# Antibody Fv variants against a BACON domain-containing protein from Deinococcus ruber

Target sequence: MPKQLSIQDAGGQPLASFDFGEVLPGTSSSNKALLITNTGDADIAAVSAWIEQTSIADGELKVTVGGVTITSTDQASATALGSLAVGVSLTGQAWFSVPADSVGVPVDTGMLRLRGV

Starting Fv (heavy chain H: and light chain L:, each numbered sequentially): VH: EVQLVESGPSLVKPSQTLSLTCSVTGDSITSDNWNWIRKFPGNKLEFMGYIFLSGSTIYKPSLKSRISITRDTSKNQYFLQLNSVTAEDTATYYCARSPVEGPDLAFAMDYWGQGTSVTVSS VL: DIQMTQTTSSLSASLGDGITISCRASQDISDFLNWYQQKPDGTVKLLIYYSDKLLSGVPSRFSGSGSGTDYSLTISNLEQEDIATYFCQQAVRFPWTFGGGTKLEIK

The two are predicted to dock like this:
Amino acid sequence: MPKQLSIQDAGGQPLASFDFGEVLPGTSSSNKALLITNTGDADIAAVSAWIEQTSIADGELKVTVGGVTITSTDQASATALGSLAVGVSLTGQAWFSVPADSVGVPVDTGMLRLRGV
Amino acid sequence: EVQLVESGPSLVKPSQTLSLTCSVTGDSITSDNWNWIRKFPGNKLEFMGYIFLSGSTIYKPSLKSRISITRDTSKNQYFLQLNSVTAEDTATYYCARSPVEGPDLAFAMDYWGQGTSVTVSS
Amino acid sequence: DIQMTQTTSSLSASLGDGITISCRASQDISDFLNWYQQKPDGTVKLLIYYSDKLLSGVPSRFSGSGSGTDYSLTISNLEQEDIATYFCQQAVRFPWTFGGGTKLEIK
């Protein structure tokens, strides 16, 4: 695979999802660690990221990668993460925050998206 | 208490393969991540690579063509192989654990072996 | 790779003193910084992780601080057992890299 990004949990498993459990209004979950790795055979000149949220009013997925907070919600405004050489990883953290004025819902989600060029 | 012990030859000839074993007690090698680090003469530390609890590996890119990290889960051991060694590979080699639980500790190395000295010379 | 610099290669201090060891990264590492102690017998221990979090069982006279590119390890009330070389390590961008070490001697 010439260029390929992988998202892994702290144990090196491909990351399909995190379950942050119950998060009360006005609180945040504990952090969960992740890695973003160039698993291809070619350097990636630019990595960008954004987070697709189902509802910010009900809760918000928060992610940092390489120390950079991902604030964008679509590809057009994607947060730049810089270059990533073959075999190099960036360390990230993810958590879920619920606004104090949230009415609460049974399930709320967010999706981290990555693009490498 | 988690303990790691490196073992292997103290002398390896140039162009040969360096093979080291890390024996682990007090934790399962399938429950955490496991690292190899070396310390050169002059006190410089170099991170070489690690094997995840999943069994996948990540290697320092400059070593990728020569390095292999594997494990034997039945013996609770993991291994370093470094091919085509030169005198510049002379170092003390350490194995070390990175815990998976406790995301603030992820990718830190909380338990280290005592180290094993390896000299590469003819 | 991210370069980690400990400009002070050795320090000499008296028992009971406090000292500070500096570590600088070549780019922002956002608190992904760990501190290790290597005793003269070769034993290595993790002291501080994530810039300022003290590992359980490490004496409270050890503390970490810093942000961005500049980080410090502070040891207060120095004891004889603190004779060691101290290394910083970044964990934000693989490959992980170490500082050159700071050797502490008690006079």
């Amino acid at each position: 695979m010439p260029k390929q990004l992988s998202i892994q949990d702290a144990g090196g498993q491909p990351l399909a999802s995190f379950d942050f459990g119950e998060v009360l209004p006005g609180t945040s979950s504990s952090n969960k660690a992740l890695l973003i790795t160039n698993t291809g055979d070619a350097d990636i000149a630019a990595v960008s990221a954004w987070i697709e949220q189902t509802s910010i009013a009900d809760g918000e997925l928060k992610v940092t990668v390489g120390g950079v907070t991902i604030t964008s919600t679509d590809q057009a405004s994607a947060t730049a993460l810089g270059s990533l050489a073959v075999g190099v990883s960036l360390t990230g953290q993810a958590w879920f925050s619920v606004p104090a004025d949230s009415v609460g819902v049974p399930v709320d989600t967010g999706m981290l998206r990555l693009r490498g060029v | 208490e988690v303990q790691l012990v490196e073992s292997g030859p103290s002398l390896v000839k140039p162009s040969q393969t360096l093979s080291l074993t890390c024996s682990v007690t007090g934790d399962s090698i399938t429950s955490d991540n496991w690292n190899w680090i070396r310390k050169f003469p002059g006190n410089k530390l170099e991170f070489m690579g690690y094997i995840f609890l999943s069994g996948s590996t990540i290697y320092k890119p400059s070593l990728k063509s020569r390095i292999s990290i594997t494990r034997d889960t039945s013996k609770n051991q993991y291994f370093l192989q470094l091919n085509s060694v030169t005198a510049e590979d002379t170092a003390t080699y350490y194995c070390a654990r990175s815990p998976v639980e406790g995301p603030d500790l992820a990718f830190a190395m909380d338990y280290w072996g005592q180290g094993t000295s390896v000299t590469v010379s003819s | 790779d991210i370069q980690m610099t400990q400009t002070t290669s050795s320090l000499s201090a008296s028992l009971g003193d406090g000292i500070t060891i500096s570590c600088r990264a070549s780019q922002d590492i956002s608190d992904f910084l760990n501190w290790y102690q290597q005793k003269p017998d070769g034993t290595v221990k993790l002291l501080i992780y994530y810039s300022d979090k003290l590992l359980s069982g490490v004496p409270s006279r050890f503390s970490g601080s810093g942000s961005g590119t500049d980080y410090s390890l502070t040891i207060s009330n120095l004891e004889q057992e603190d004779i060691a070389t101290y290394f910083c390590q970044q964990a934000v961008r693989f490959p992980w890299t170490f500082g050159g070490g700071t050797k502490l001697e008690i006079k």

All structures and binding effects here are computed, not measured.

## 1. H:I58W

Is H:I58W expected to enhance or reduce affinity?

Prediction: It reduces it greatly. In CDR-H2, H:Ile58 only grazes the target's Gln8, Leu35, Thr37, Gly87 and Ser89. With tryptophan, the model finds no reliable binding arrangement, perhaps because the gap is too small for an indole ring.

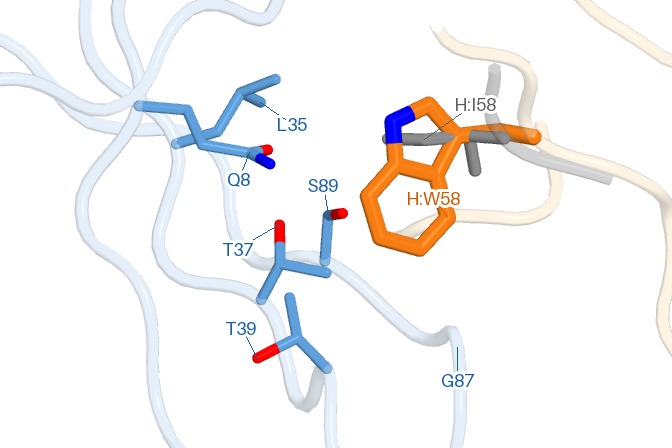
H:I58W near target Gln8, Leu35, Thr37, Gly87 and Ser89, with the old side chain gray, the new one orange and target residues blue. Only one of the repeated predictions is pictured each time, with dashes for its possible hydrogen bonds; the text goes by what most predictions agree on, which may be fewer bonds.

## 2. L:R93W

How does L:R93W affect the thermodynamic favourability of binding?

Prediction: It drops sharply. L:Arg93, in CDR-L3, hydrogen-bonds to the backbone of target Ser83 and lies against Val88 and Leu90. The variant's placement is uncertain. Tryptophan offers nonpolar surface but probably cannot reproduce arginine's long, flexible reach to the backbone.

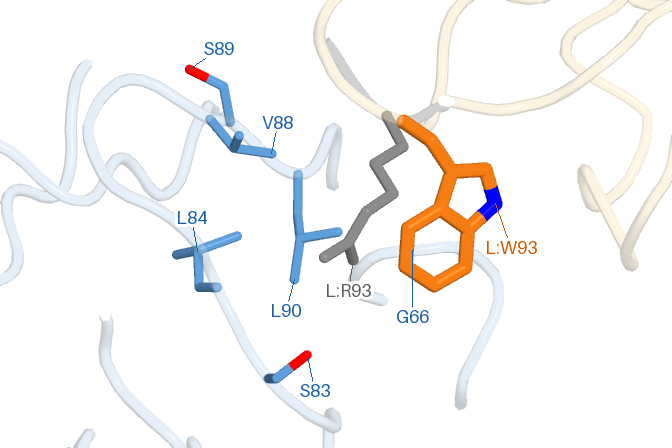
L:R93W laid onto the parent's pose, near target Ser83, Val88 and Leu90.

## 3. H:A106D

Does H:A106D weaken or strengthen association with the target?

Prediction: It weakens it substantially. H:Ala106, in CDR-H3, makes only glancing contact with target Ala10 and Ala33. Aspartate leaves no convincing complex, plausibly because these nonpolar neighbours cannot compensate a charge shielded from water.

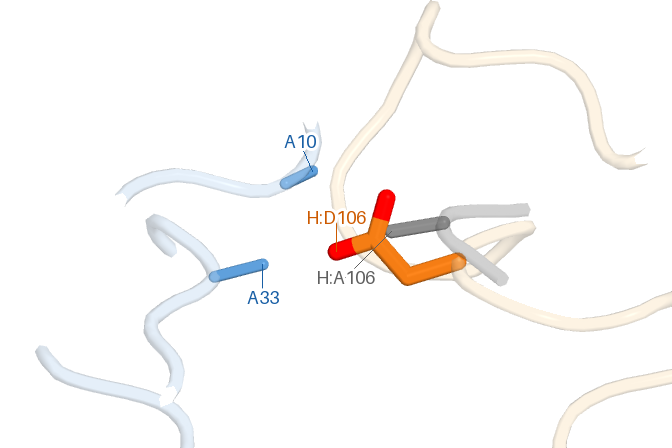
H:A106D beside target Ala10 and Ala33.

## 4. H:L53P

If we make H:L53P, do we lose affinity?

Prediction: Yes, it falls steeply. H:Leu53 rests against target Gly11, and with proline the Fv cannot be placed dependably. Proline restricts the backbone and removes its amide hydrogen, which may distort CDR-H2 just where neighbouring H:Ser54 bonds to the target.

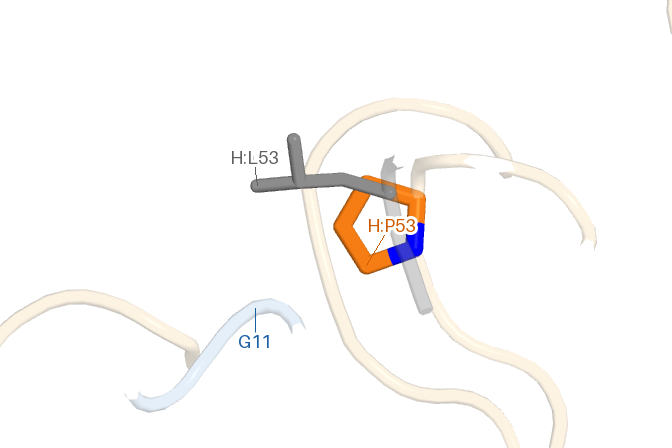
H:L53P next to target Gly11.

## 5. L:F32M

Is L:F32M likely to gain or lose affinity?

Prediction: Neither; affinity roughly holds. L:Phe32, in CDR-L1, contacts target Thr91 and Gln93, whereas methionine keeps only Thr91. New backbone hydrogen bonds, from H:Pro103 to target Gln93 and from L:Val92 to target Thr91, may offset the loss. The parent keeps phenylalanine.

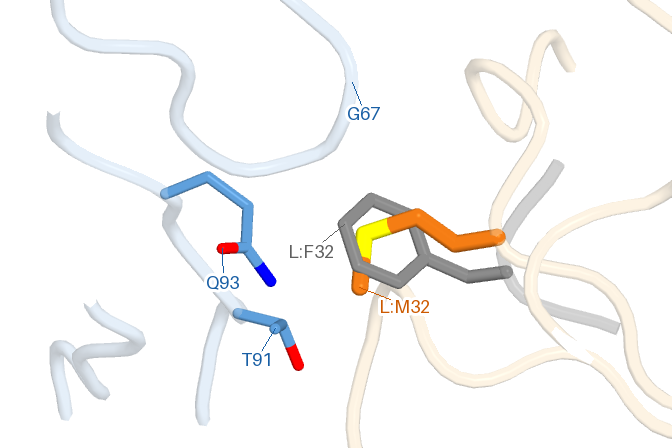
L:F32M near target Gly67, Thr91 and Gln93.

## 6. H:S54H

Should H:S54H enhance or reduce affinity?

Prediction: It reduces it. H:Ser54 pairs backbone to backbone with target Gly11, also hydrogen-bonds to the main chain of Gly11 and Gly12, and touches Gln13. Histidine gives no well-defined complex. Its ring is probably too large to sit where the small hydroxyl meets this loop.

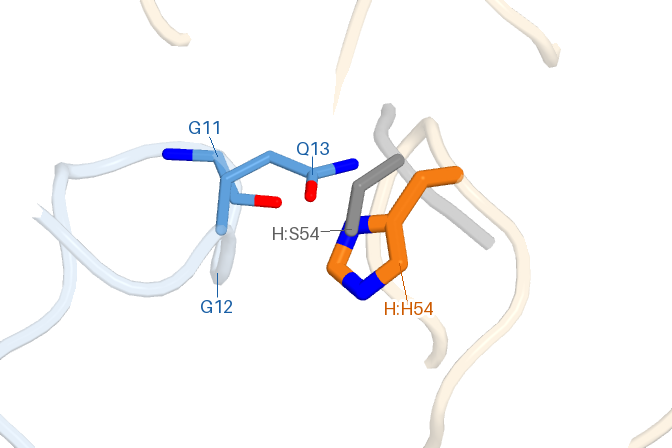
H:S54H by target Gly11, Gly12 and Gln13.

## 7. H:P103L

What does H:P103L do to the favourability of binding?

Prediction: It is essentially unaffected. In CDR-H3, H:Pro103 lies against target Asn31, Lys32 and Ala33, while leucine makes no lasting contact. Possibly in compensation, H:Phe52 now meets target Ala10 and H:Leu105 meets target Ala33. The mutation is not carried forward.

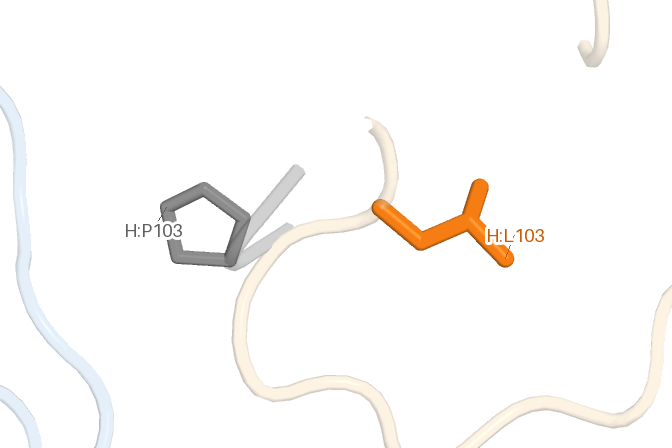
H:P103L, with the old binder laid onto the new pose.

## 8. L:F32W

Does L:F32W weaken or strengthen the association?

Prediction: It strengthens it, and this variant becomes the parent. Tryptophan contacts target Thr91 and Gln93, just as phenylalanine does, so the contacts alone do not explain the gain. The broader ring may cover this patch more fully than phenylalanine or methionine can.

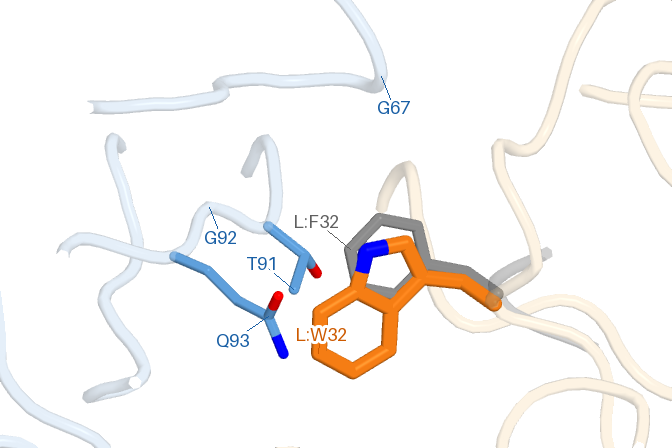
L:F32W near target Gly67, Thr91, Gly92 and Gln93.

## 9. L:R93Y

Do we lose affinity with L:R93Y?

Prediction: Yes, a great deal. Arginine's bond to the target Ser83 backbone and its contacts with Val88 and Leu90 give way to an unresolved binding mode. Tyrosine can donate a hydrogen bond, but its rigid ring, like tryptophan's, probably puts the donor in the wrong place.

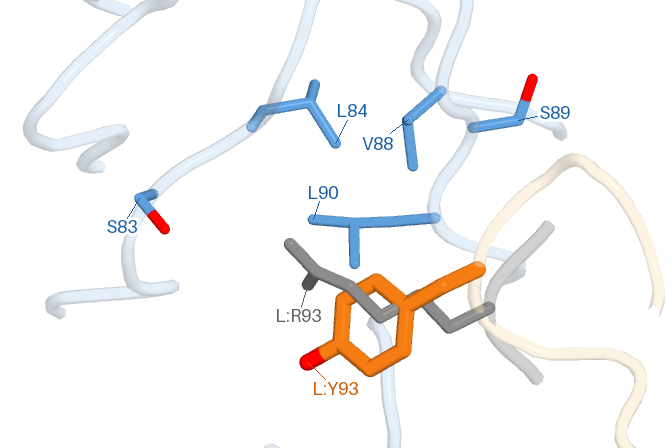
L:R93Y near target Ser83, Val88 and Leu90.

## 10. L:R93P

Is L:R93P likely to gain or lose affinity?

Prediction: It is likely to lose heavily. No trustworthy complex emerges. Proline cannot stretch along target Val88 and Leu90 or donate a hydrogen bond to Ser83 as arginine does, and it may also bend CDR-L3.

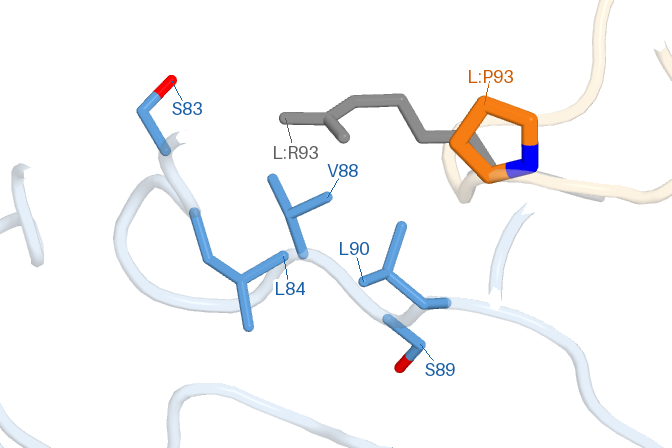
L:R93P near target Ser83, Val88 and Leu90.

## 11. L:A91G

Is L:A91G expected to enhance or reduce affinity?

Prediction: It reduces it greatly. Glycine retains alanine's backbone hydrogen bond to target Thr91, although H:Ser54 loses its bond to the target Gly12 backbone. That distant change hardly explains so large a drop. Removing the methyl group may loosen CDR-L3.

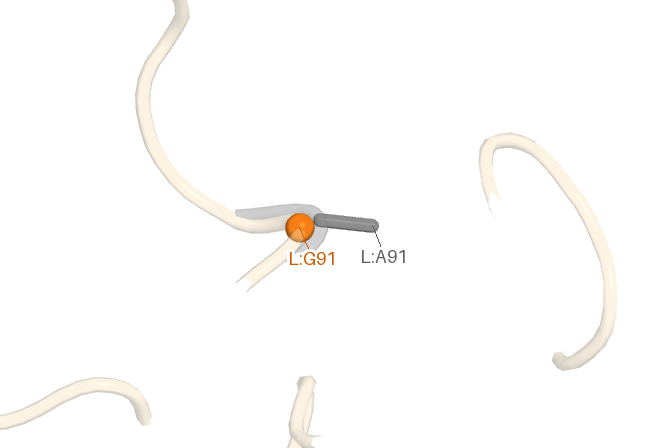
The L:A91G site in close-up.

## 12. H:L53R

How does H:L53R affect the favourability of binding?

Prediction: It goes up, and the parent takes on this mutation. Arginine keeps leucine's contact with target Gly11, and H:Ser54 now also nestles against Gly12. No salt bridge appears. Unlike proline, arginine preserves an ordinary backbone, and it may let CDR-H2 settle closer to the target loop.

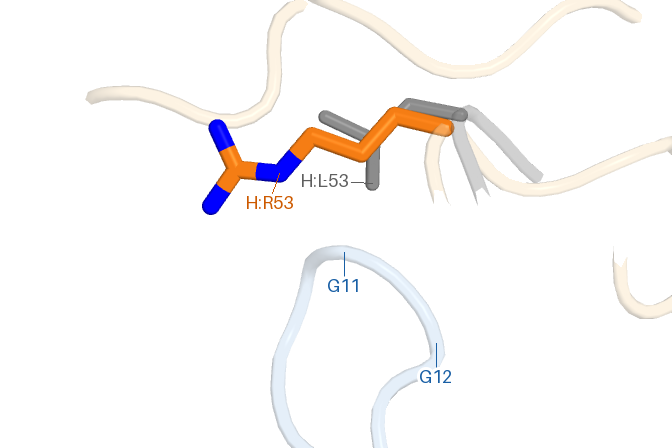
H:L53R beside target Gly11 and Gly12.

## 13. L:R93Y

With H:Arg53 now in the parent, does L:R93Y weaken or strengthen the association?

Prediction: It weakens it severely, as before. L:Arg93 still engages target Ser83, Val88 and Leu90, and tyrosine again leaves the complex ill-defined. The heavy-chain gain does not appear to make this arginine dispensable.

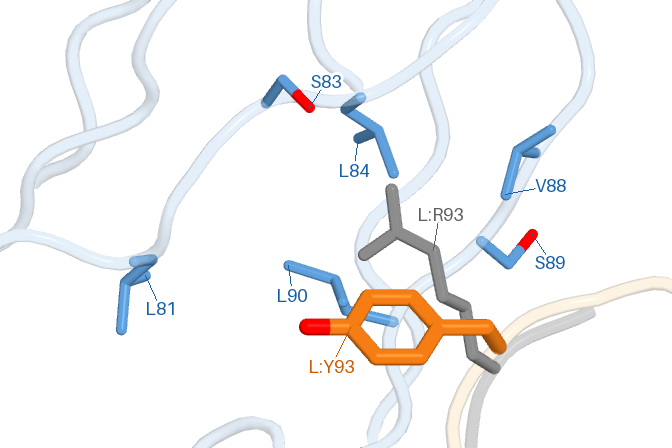
L:R93Y near target Leu81, Ser83, Val88 and Leu90.

## 14. L:F94I

If we make L:F94I, do we lose affinity?

Prediction: No, we gain it, and the mutation is kept. Like phenylalanine, isoleucine lies against target Ser89 and pairs with its backbone. Elsewhere, L:Pro95 picks up target Val88 and H:Phe107 picks up target Ala33. H:Pro103 trades target Lys32 and Ala33 for a backbone hydrogen bond to Gln93, while H:Asp104 loses its bond to that glutamine. The smaller, β-branched side chain may suit strand-like pairing and let the Fv reseat itself.

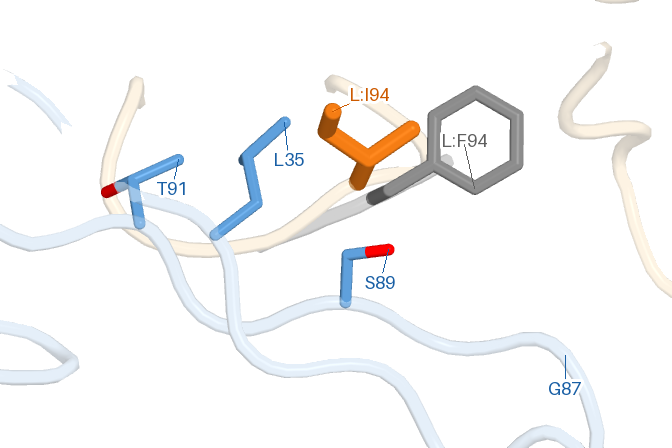
L:F94I near target Leu35, Gly87, Ser89 and Thr91.

## What does this target want from a binder?

The best design combines L:F32W, H:L53R and L:F94I, and is predicted to bind far better than the starting Fv.

Final sequence: VH: EVQLVESGPSLVKPSQTLSLTCSVTGDSITSDNWNWIRKFPGNKLEFMGYIFRSGSTIYKPSLKSRISITRDTSKNQYFLQLNSVTAEDTATYYCARSPVEGPDLAFAMDYWGQGTSVTVSS VL: DIQMTQTTSSLSASLGDGITISCRASQDISDWLNWYQQKPDGTVKLLIYYSDKLLSGVPSRFSGSGSGTDYSLTISNLEQEDIATYFCQQAVRIPWTFGGGTKLEIK

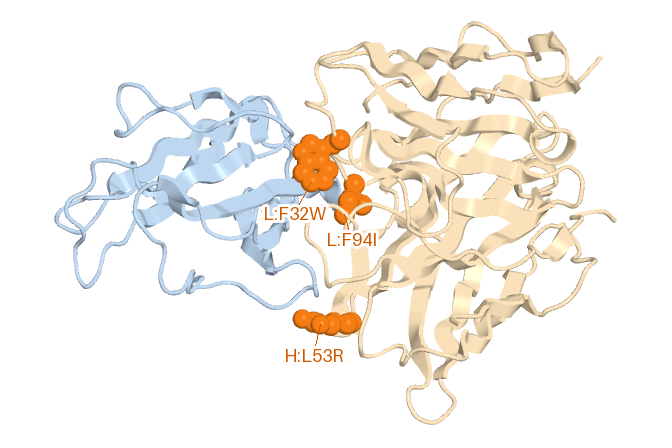
The final complex, with the target pale blue, the binder pale orange and the mutated side chains as orange spheres.

The predictions favour a binder that grips exposed target backbone in two places. At the target's Ala10–Gln13 loop, H:Asn33, H:Ser54 and H:Ser56 supply hydrogen bonds from small polar side chains. Along the target strand, L:Ala91, L:Val92 and L:Ile94 bond through their backbones to Thr91 and Ser89, while the long L:Arg93 reaches past Leu90 to the Ser83 backbone.

Around these anchors, the aromatic H:Phe52 and H:Phe107 cover target Leu35. The predictions prefer tryptophan at L:32 against target Gln93, arginine at H:53 beside target Gly11, and isoleucine at L:94. H:103 tolerates leucine without benefit.

They argue against replacing L:Arg93 with an aromatic residue or proline, and against bulky rings at H:54 or H:58, proline at H:53, aspartate at H:106 and glycine at L:91.